# Design review: a minibinder against an McjB-domain protein

The target was a bacterial protein containing the C-terminal domain of the microcin J25-processing protein McjB.

Target sequence: MRNNVRLSKAQIDQSALALLTFLGQNRHDRTFEYPFGYSYPTNCCESVSLILTYLLEEKYNLKTVEIVKGKKRLKYEFHYWVRVGDLHYDLTAHQFPRRKPIIGALAHPLFFKFPDWEIEKGRDFVERDQVIEAYRHGVIPF

Starting binder, 71 residues: GPRRDDDNFSFEDMEILMAEIRALIDEVERRGIEPSPRLQRMIKKARRNPEPARNFLFHIRDSLREFLAEN

Backbone model:
């Protein structure tokens, strides 16, 4: 496989877009636990970040997918998204006015709104096995 | 919408809400009725995460209240 880095980004971006479409089309479906009911793209940024992370790790055998926890300085408010190396993926960014989802971008403008960010290490909010089972059974187009 | 000051959620507000959530969790455990797998995962997250997202905190509080009202 020549030029694996370029090929992998294009594949990752297509998978992320497929998940984005699935989440939008199935926002009223209870396929995933908290919080897919009537809330997507709101109130689910951590859950969506975990789902994307598990799928990327499973499909592409990526070892270093990171979840960014963005924090406001003066309010108790957080926003979560995914980073794969230098590339940002935010499938819930459109919950904010005038924002669009972020697919494989080197810059994420929400860093300015959430300047006190860190890497989130906890992963027990969404069960990995449930996500992977849904993926392997063809429920999640990824 | 409302004034910006009405939208503030302080760290003190978080502490008060977390204390309510802990009390609700204690009541669920005292009743001995097993909550749904989804509510169980939210309880686990609330216990292990020192800084849960604000909307998660409201959601789990409402879910706990609803569970206790039904059981």
């Amino acid at each position: 496989m020549r030029n694996n880095v370029r090929l992998s980004k294009a594949q990752i971006d297509q998978s992320a877009l497929a998940l984005l479409t699935f989440l939008g089309q199935n926002r009223h479906d209870r396929t995933f636990e908290y919080p897919f009911g009537y809330s997507y793209p709101t109130n689910c940024c951590e859950s969506v970040s975990l789902i994307l992370t598990y799928l990327l790790e499973e499909k592409y055998n990526l070892k270093t997918v990171e979840i960014v926890k963005g924090k406001k300085r003066l309010k108790y408010e957080f926003h979560y998204w995914v980073r794969v190396g230098d590339l940002h993926y935010d499938l819930t960014a459109h919950q904010f006015p005038r924002r669009k989802p972020i697919i494989g971008a080197l810059a994420h403008p929400l860093f300015f709104k959430f300047p006190d960010w860190e890497i989130e290490k906890g992963r027990d909010f969404v069960e990995r096995d449930q996500v992977i089972e849904a993926y392997r059974h063809g429920v999640i187009p990824f | 919408g409302p004034r910006r000051d009405d939208d503030n959620f302080s760290f003190e507000d978080m502490e008060i809400l977390m204390a309510e959530i802990r009390a609700l969790i204690d009541e669920v455990e005292r009743r001995g009725i097993e909550p749904s797998p989804r509510l169980q995962r939210m309880i686990k997250k609330a216990r292990r995460n020192p800084e849960p997202a604000r909307n998660f905190l409201f959601h789990i509080r409402d879910s706990l209240r609803e569970f206790l009202a039904e059981n």

The target's site included a stretch of strand and loop from K69 to Y80, rich in basic and aromatic side chains. It also took in the loop residues F36 and N43, the helical residues C45 and E46, and a loop bearing D124, F125 and E127.

Nothing was tested at the bench, so all structures and effects on binding here were computed. Each round made one or more swaps in the baseline, the best design up to that point, and was compared with it.

## 1. A53L

The binder's loop residue A53, which only grazed the target's F78 and Y80, was swapped for leucine. The change was expected to enhance affinity, and it entered the baseline. L53 packed against both rings, probably filling nonpolar space that a methyl group could not reach. Elsewhere, binder L57 gained contact with target Y76, and binder E51 no longer lay close to the like-charged target E118.

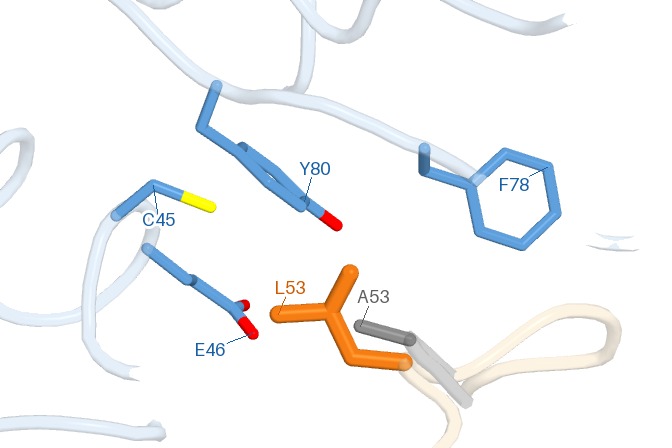
A53L beside target C45, E46, F78 and Y80, with the old side chain in gray, the new one in orange and target residues in blue. Here and below, any dashes link polar atoms that lie close in one sampled model; a bond that most other predictions lack is treated as absent in the text.

## 2. L53V

Valine replaced the binder's new L53, which rested on target F78 and Y80. This swap was expected to reduce affinity, so leucine stayed. The variant could not be placed reliably on the target. Valine is also hydrophobic, but it is shorter and branches next to the backbone, so it may have lacked the reach to cover the two rings.

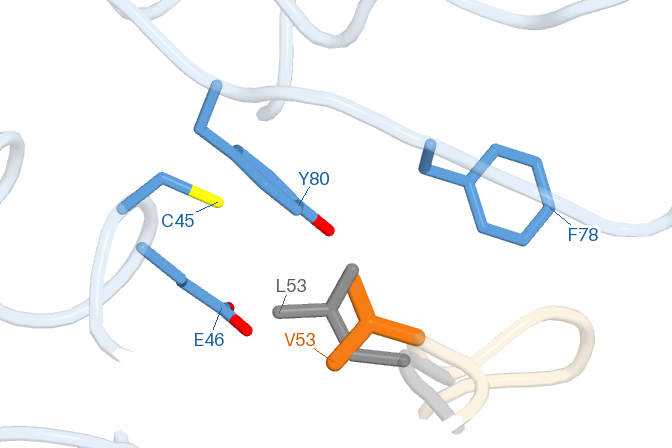
L53V with the target's C45, E46, F78 and Y80.

## 3. F11D and K45R

Two binder residues changed together. F11 in helix 1, which lay against target K75 and Y76, became aspartate. K45 in helix 2, which formed a salt bridge with target E46 and touched F125, became arginine.

A large reduction in affinity was predicted, and neither swap was kept. No dependable bound structure emerged. Trading an aromatic ring for a small acid was the more drastic change chemically, but this round could not separate the two effects.

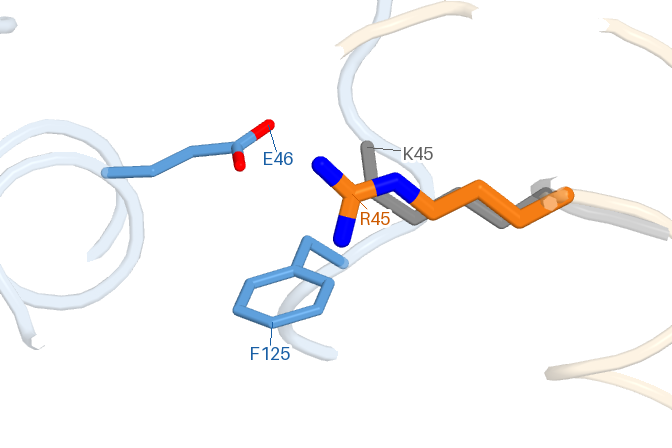
K45R near target E46 and F125, with the variant laid onto the earlier design's pose.

## 4. F11E and L53S

This round put glutamate in place of binder F11, the partner of target K75 and Y76, and serine in place of binder L53, the partner of target F78 and Y80. Together they were expected to reduce affinity sharply, and the baseline stood. The binding mode became uncertain. Making two hydrophobic contacts polar plausibly cost packing at both, although each swap's share was unknown.

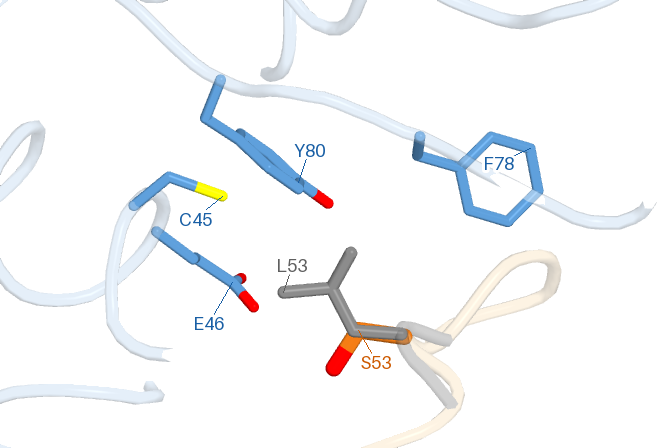
L53S among target C45, E46, F78 and Y80, with the variant superimposed on the earlier design's pose.

## 5. P52L

The binder's P52, a loop residue with a backbone hydrogen bond to target Y76, was changed to leucine. Predicted affinity was reduced, and proline was retained. The variant's contacts could not be read with confidence. Proline restricts backbone rotation, so it may have held the loop in a shape suited to that hydrogen bond.

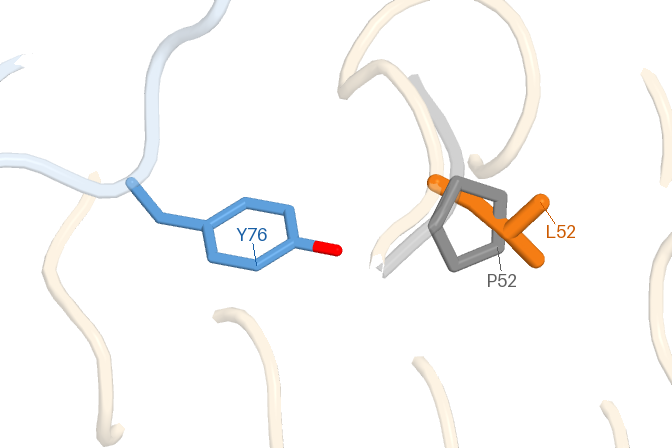
P52L next to the target's Y76.

## 6. E51K

Lysine replaced the binder's loop residue E51. The glutamate had a salt bridge with target K71, a backbone hydrogen bond to K69, and packing contacts with Y76 and F78. The charge reversal was expected to reduce affinity and was dropped. There was no trustworthy pose to inspect, but a lysine here would presumably exchange attraction to target K71 for repulsion.

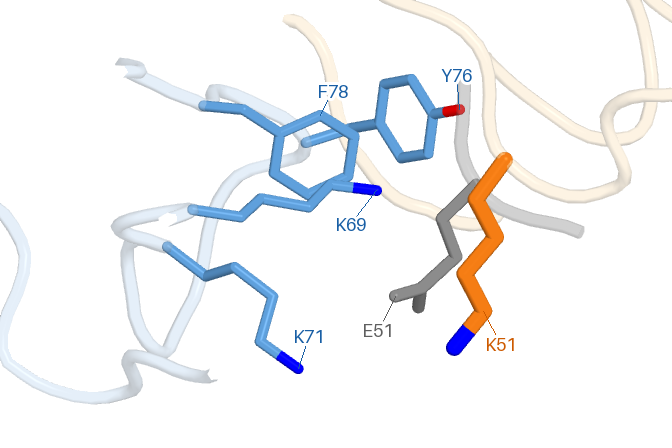
E51K with target K69, K71, Y76 and F78.

## 7. M14L

In the binder's first helix, M14 leaned on target Y76 and was swapped for leucine. The prediction was a steep reduction in affinity, which left the baseline unchanged. The variant had no well-defined placement. Although the two residues are similar in size and both nonpolar, methionine is unbranched and flexible, and leucine's fork may have crowded the tyrosine or nearby binder side chains.

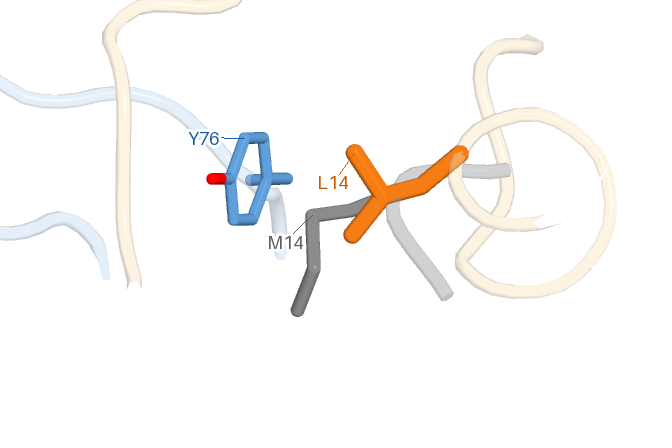
M14L alongside target Y76.

## 8. F11L

Binder F11, packed against target K75 and Y76, was changed to leucine. Affinity was expected to fall, so phenylalanine remained. The complex was too uncertain to show new contacts. Hydrophobicity alone seemed insufficient here, perhaps because a broad, flat ring covers the tyrosine and the lysine's carbon chain better than a branched side chain does.

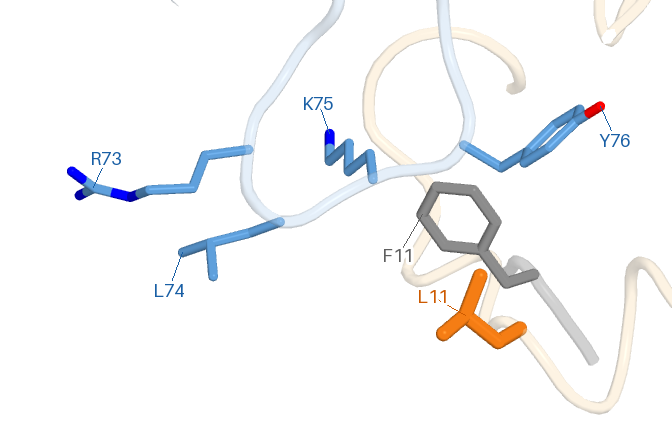
F11L beside the target's R73, L74, K75 and Y76.

## 9. F11E

Glutamate was tried on its own in place of binder F11, again at the contact with target K75 and Y76. It was expected to reduce affinity greatly and was not adopted. No reliable pose was found. Any attraction to target K75 apparently failed to repay the lost ring packing. This swap alone could have accounted for the large drop in round 4, so the cost of L53S remained unresolved.

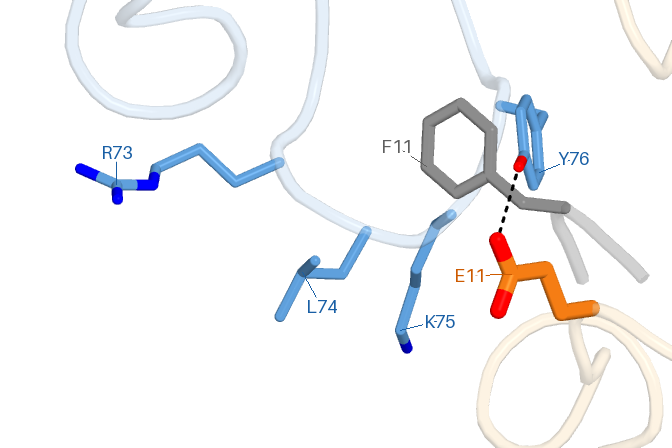
F11E with target R73, L74, K75 and Y76.

## 10. M14A

The binder's M14, in contact with target Y76, was shortened to alanine. This swap was expected to enhance affinity, and the variant became the baseline. A14 still packed against the tyrosine. Read together with round 7, the result suggested a tight space in which a methyl group fitted well, flexible methionine could adapt, and branched leucine could not.

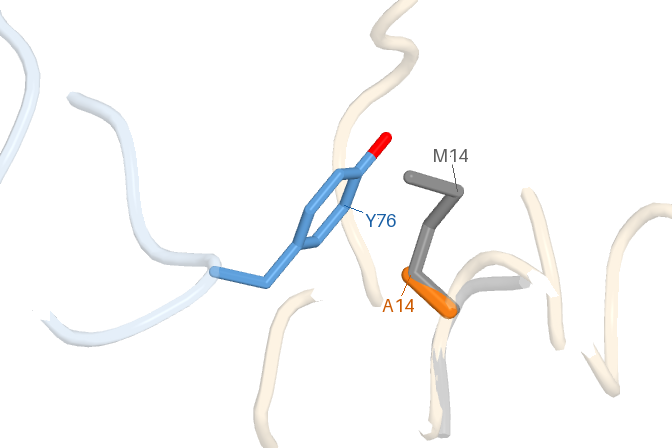
M14A next to target Y76.

## 11. K44R

Arginine replaced K44, a residue in the binder's second helix with no consistent target contact. Predicted affinity was essentially unchanged, and the baseline kept its lysine. R44 found no lasting partner either, as seemed reasonable for a swap that preserved charge outside the main interface.

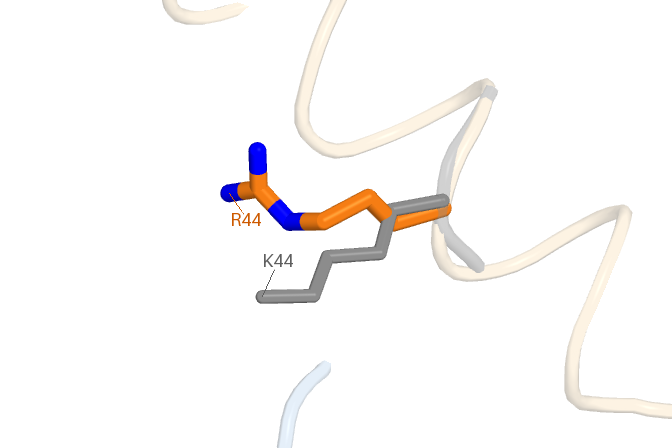
K44R on the binder, with no target residue near enough to be drawn.

## 12. S10T

The binder's loop residue S10, which just brushed target Y76, became threonine. Little or no effect on affinity was expected, and the swap was not carried forward. T10 made the same glancing contact, so its extra methyl group probably added no useful packing.

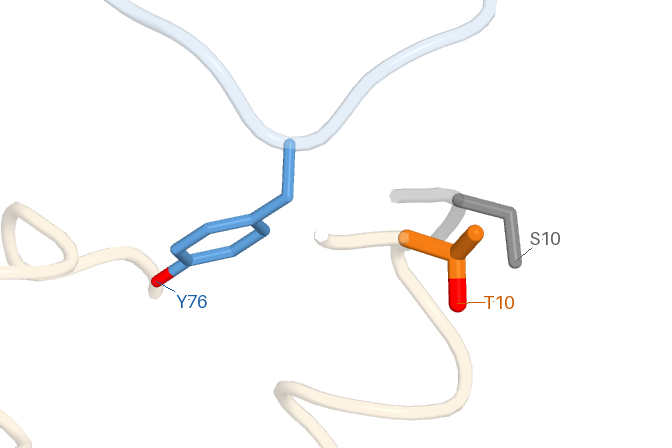
S10T near the target's Y76.

## 13. P52W

Tryptophan was placed at binder P52, whose backbone was hydrogen-bonded to target Y76. The swap was expected to reduce affinity severely, and proline again stayed. The variant settled into no convincing pose. Like leucine, tryptophan would remove proline's restraint on the loop, and its greater bulk might explain the larger penalty.

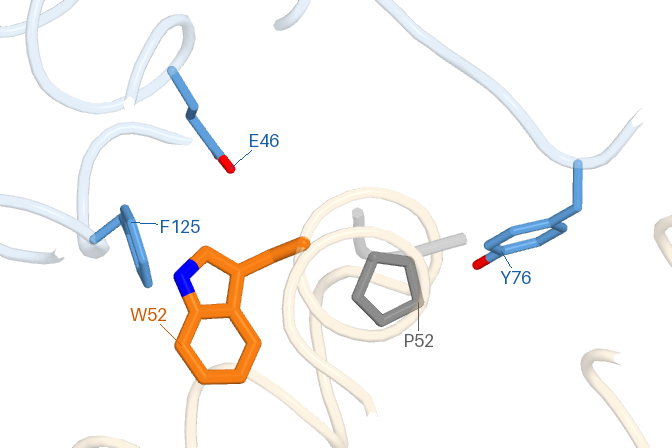
P52W with target E46, Y76 and F125, shown with the variant laid onto the earlier design's pose.

## 14. F11L and E51R

Leucine replaced binder F11, which touched target K75 and Y76. At the same time, arginine replaced binder E51, which paired with target K71, made a backbone hydrogen bond to K69 and lay against F78.

A major reduction in affinity was expected, and both swaps were discarded. The bound arrangement was unclear. F11L and a positive charge at position 51 had each been unfavorable on an earlier baseline, so poorer packing and charge repulsion may have compounded, though E51R was never tried alone.

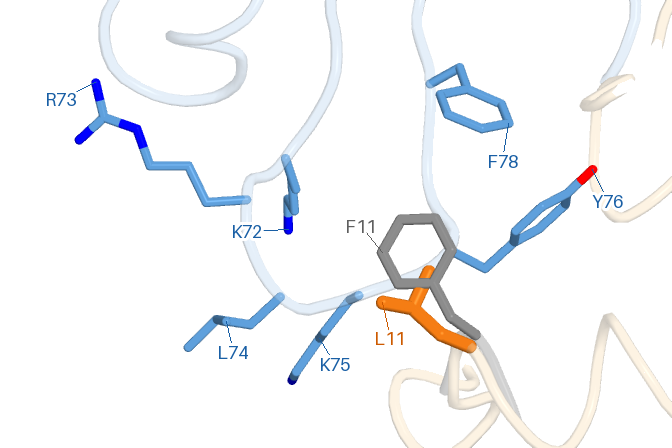
F11L with target K72, R73, L74, K75, Y76 and F78.

## 15. D7P and K45N

The binder's loop residue D7, salt-bridged to target K75, became proline. Binder K45, salt-bridged to target E46 and resting on F125, became asparagine. The pair was expected to enhance affinity, and both swaps joined the baseline.

Both salt bridges disappeared. P7 instead made a backbone hydrogen bond to target K75, while N45 kept the contact with F125. Proline may have steadied the loop, and asparagine may have fitted more easily beside the ring, but this round alone could credit neither.

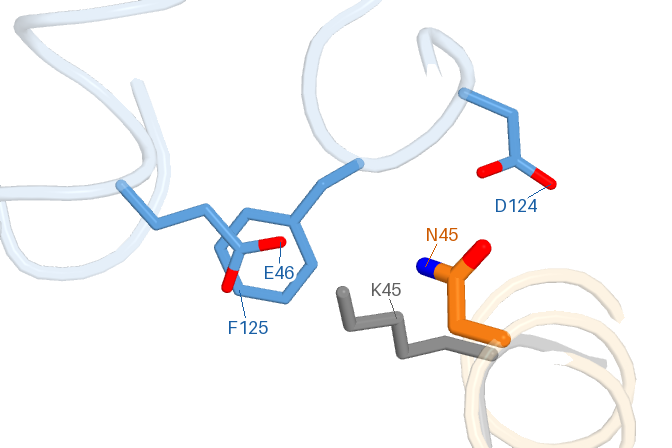
K45N beside target E46, D124 and F125.

## 16. N45K

Binder N45, which lay against target F125, was returned to lysine while P7 stayed in place. The reversal was expected to reduce affinity, so asparagine was kept. K45 restored the salt bridge to target E46 and still touched F125, so the contacts did not explain the loss. Perhaps desolvating and ordering a long, charged side chain cost more than the ion pair returned. This round isolated a benefit from N45 but left the contribution of P7 open.

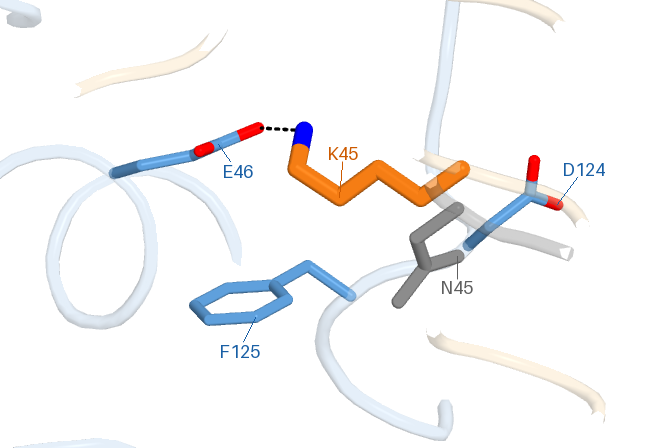
N45K with the target's E46, D124 and F125.

## 17. K44R

Arginine was tried again at binder K44, which in this baseline made faint contact with target D124. Affinity was expected to stay about the same, and lysine remained. R44 held no steady contact with the target, suggesting that the nearby acid was not well placed to pair with it.

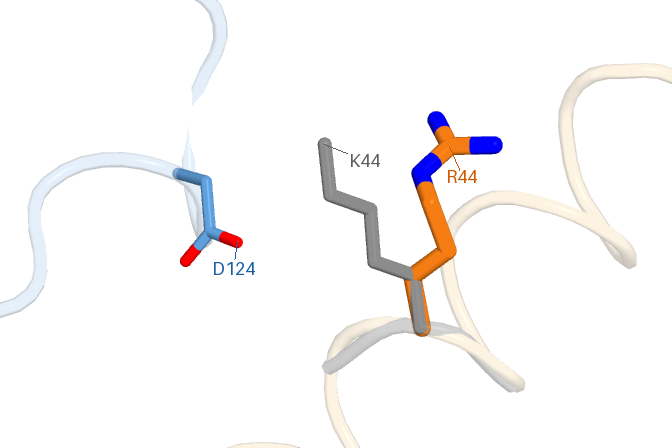
K44R near target D124.

## 18. N55A

In the binder's third helix, N55 sat against target F36 and N43 and was swapped for alanine. Enhanced affinity was predicted, and the swap was adopted. A55 touched the same two residues, so no new partner explained the gain. Alanine favors helices, and it may also have avoided the cost of burying a polar amide beside the ring of target F36.

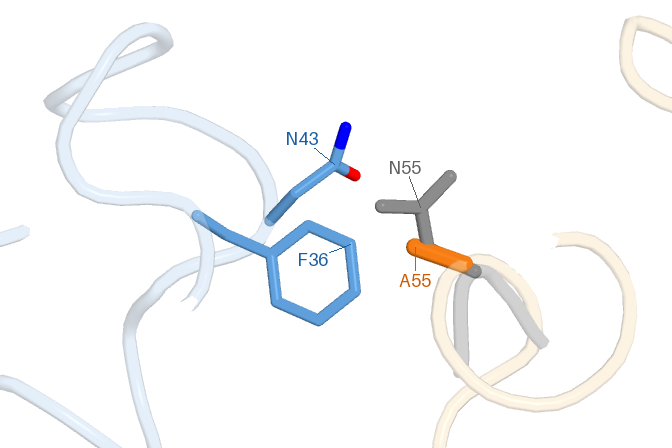
N55A with target F36 and N43.

## The final design

The best design was the round 18 variant, which carried D7P, M14A, K45N, A53L and N55A. Together these swaps were expected to enhance affinity greatly over the starting binder, and the interface was modelled with confidence.

Final sequence: GPRRDDPNFSFEDAEILMAEIRALIDEVERRGIEPSPRLQRMIKNARRNPEPLRAFLFHIRDSLREFLAEN

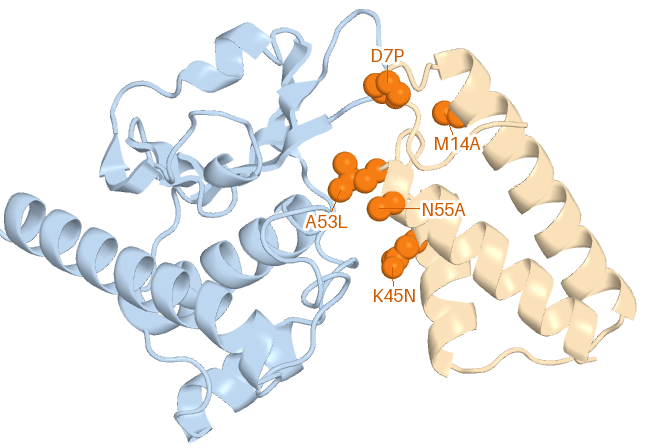
The whole final complex, with the target in pale blue, the binder in pale orange and the side chains that differ from the start as orange spheres.

## What this target wanted from a binder

The predictions favored close, nonpolar packing around target Y76. In the final model, binder F9, F11, A14, M18 and L57 all lay against it, and F9 and P52 made backbone hydrogen bonds to it. Shape appeared to matter as much as hydrophobicity: binder position 11 did best with an aromatic ring, and position 14 with a small alanine.

In the binder loop from 51 to 53, the favored pattern was an acid facing target K71, then a proline, then a leucine long enough to reach target F78 and Y80. Alanine was preferred at binder position 55, against target F36 and N43. Asparagine was preferred to lysine at binder position 45, although it was not among the final model's steady contacts. Binder R48, F56 and H59 met target D124, F125 and F36 respectively. Like F9, M18 and L57, they were never varied, so their importance rested on the structure alone.

The predictions argued against glutamate or leucine at binder position 11, leucine at 14, a positive charge at 51, bulky replacements for P52, and valine at 53. Conservative swaps at 10 and 44 made little difference. Salt bridges were best judged individually, since the charged residue was favored at binder position 51 while a neutral one did better at 45.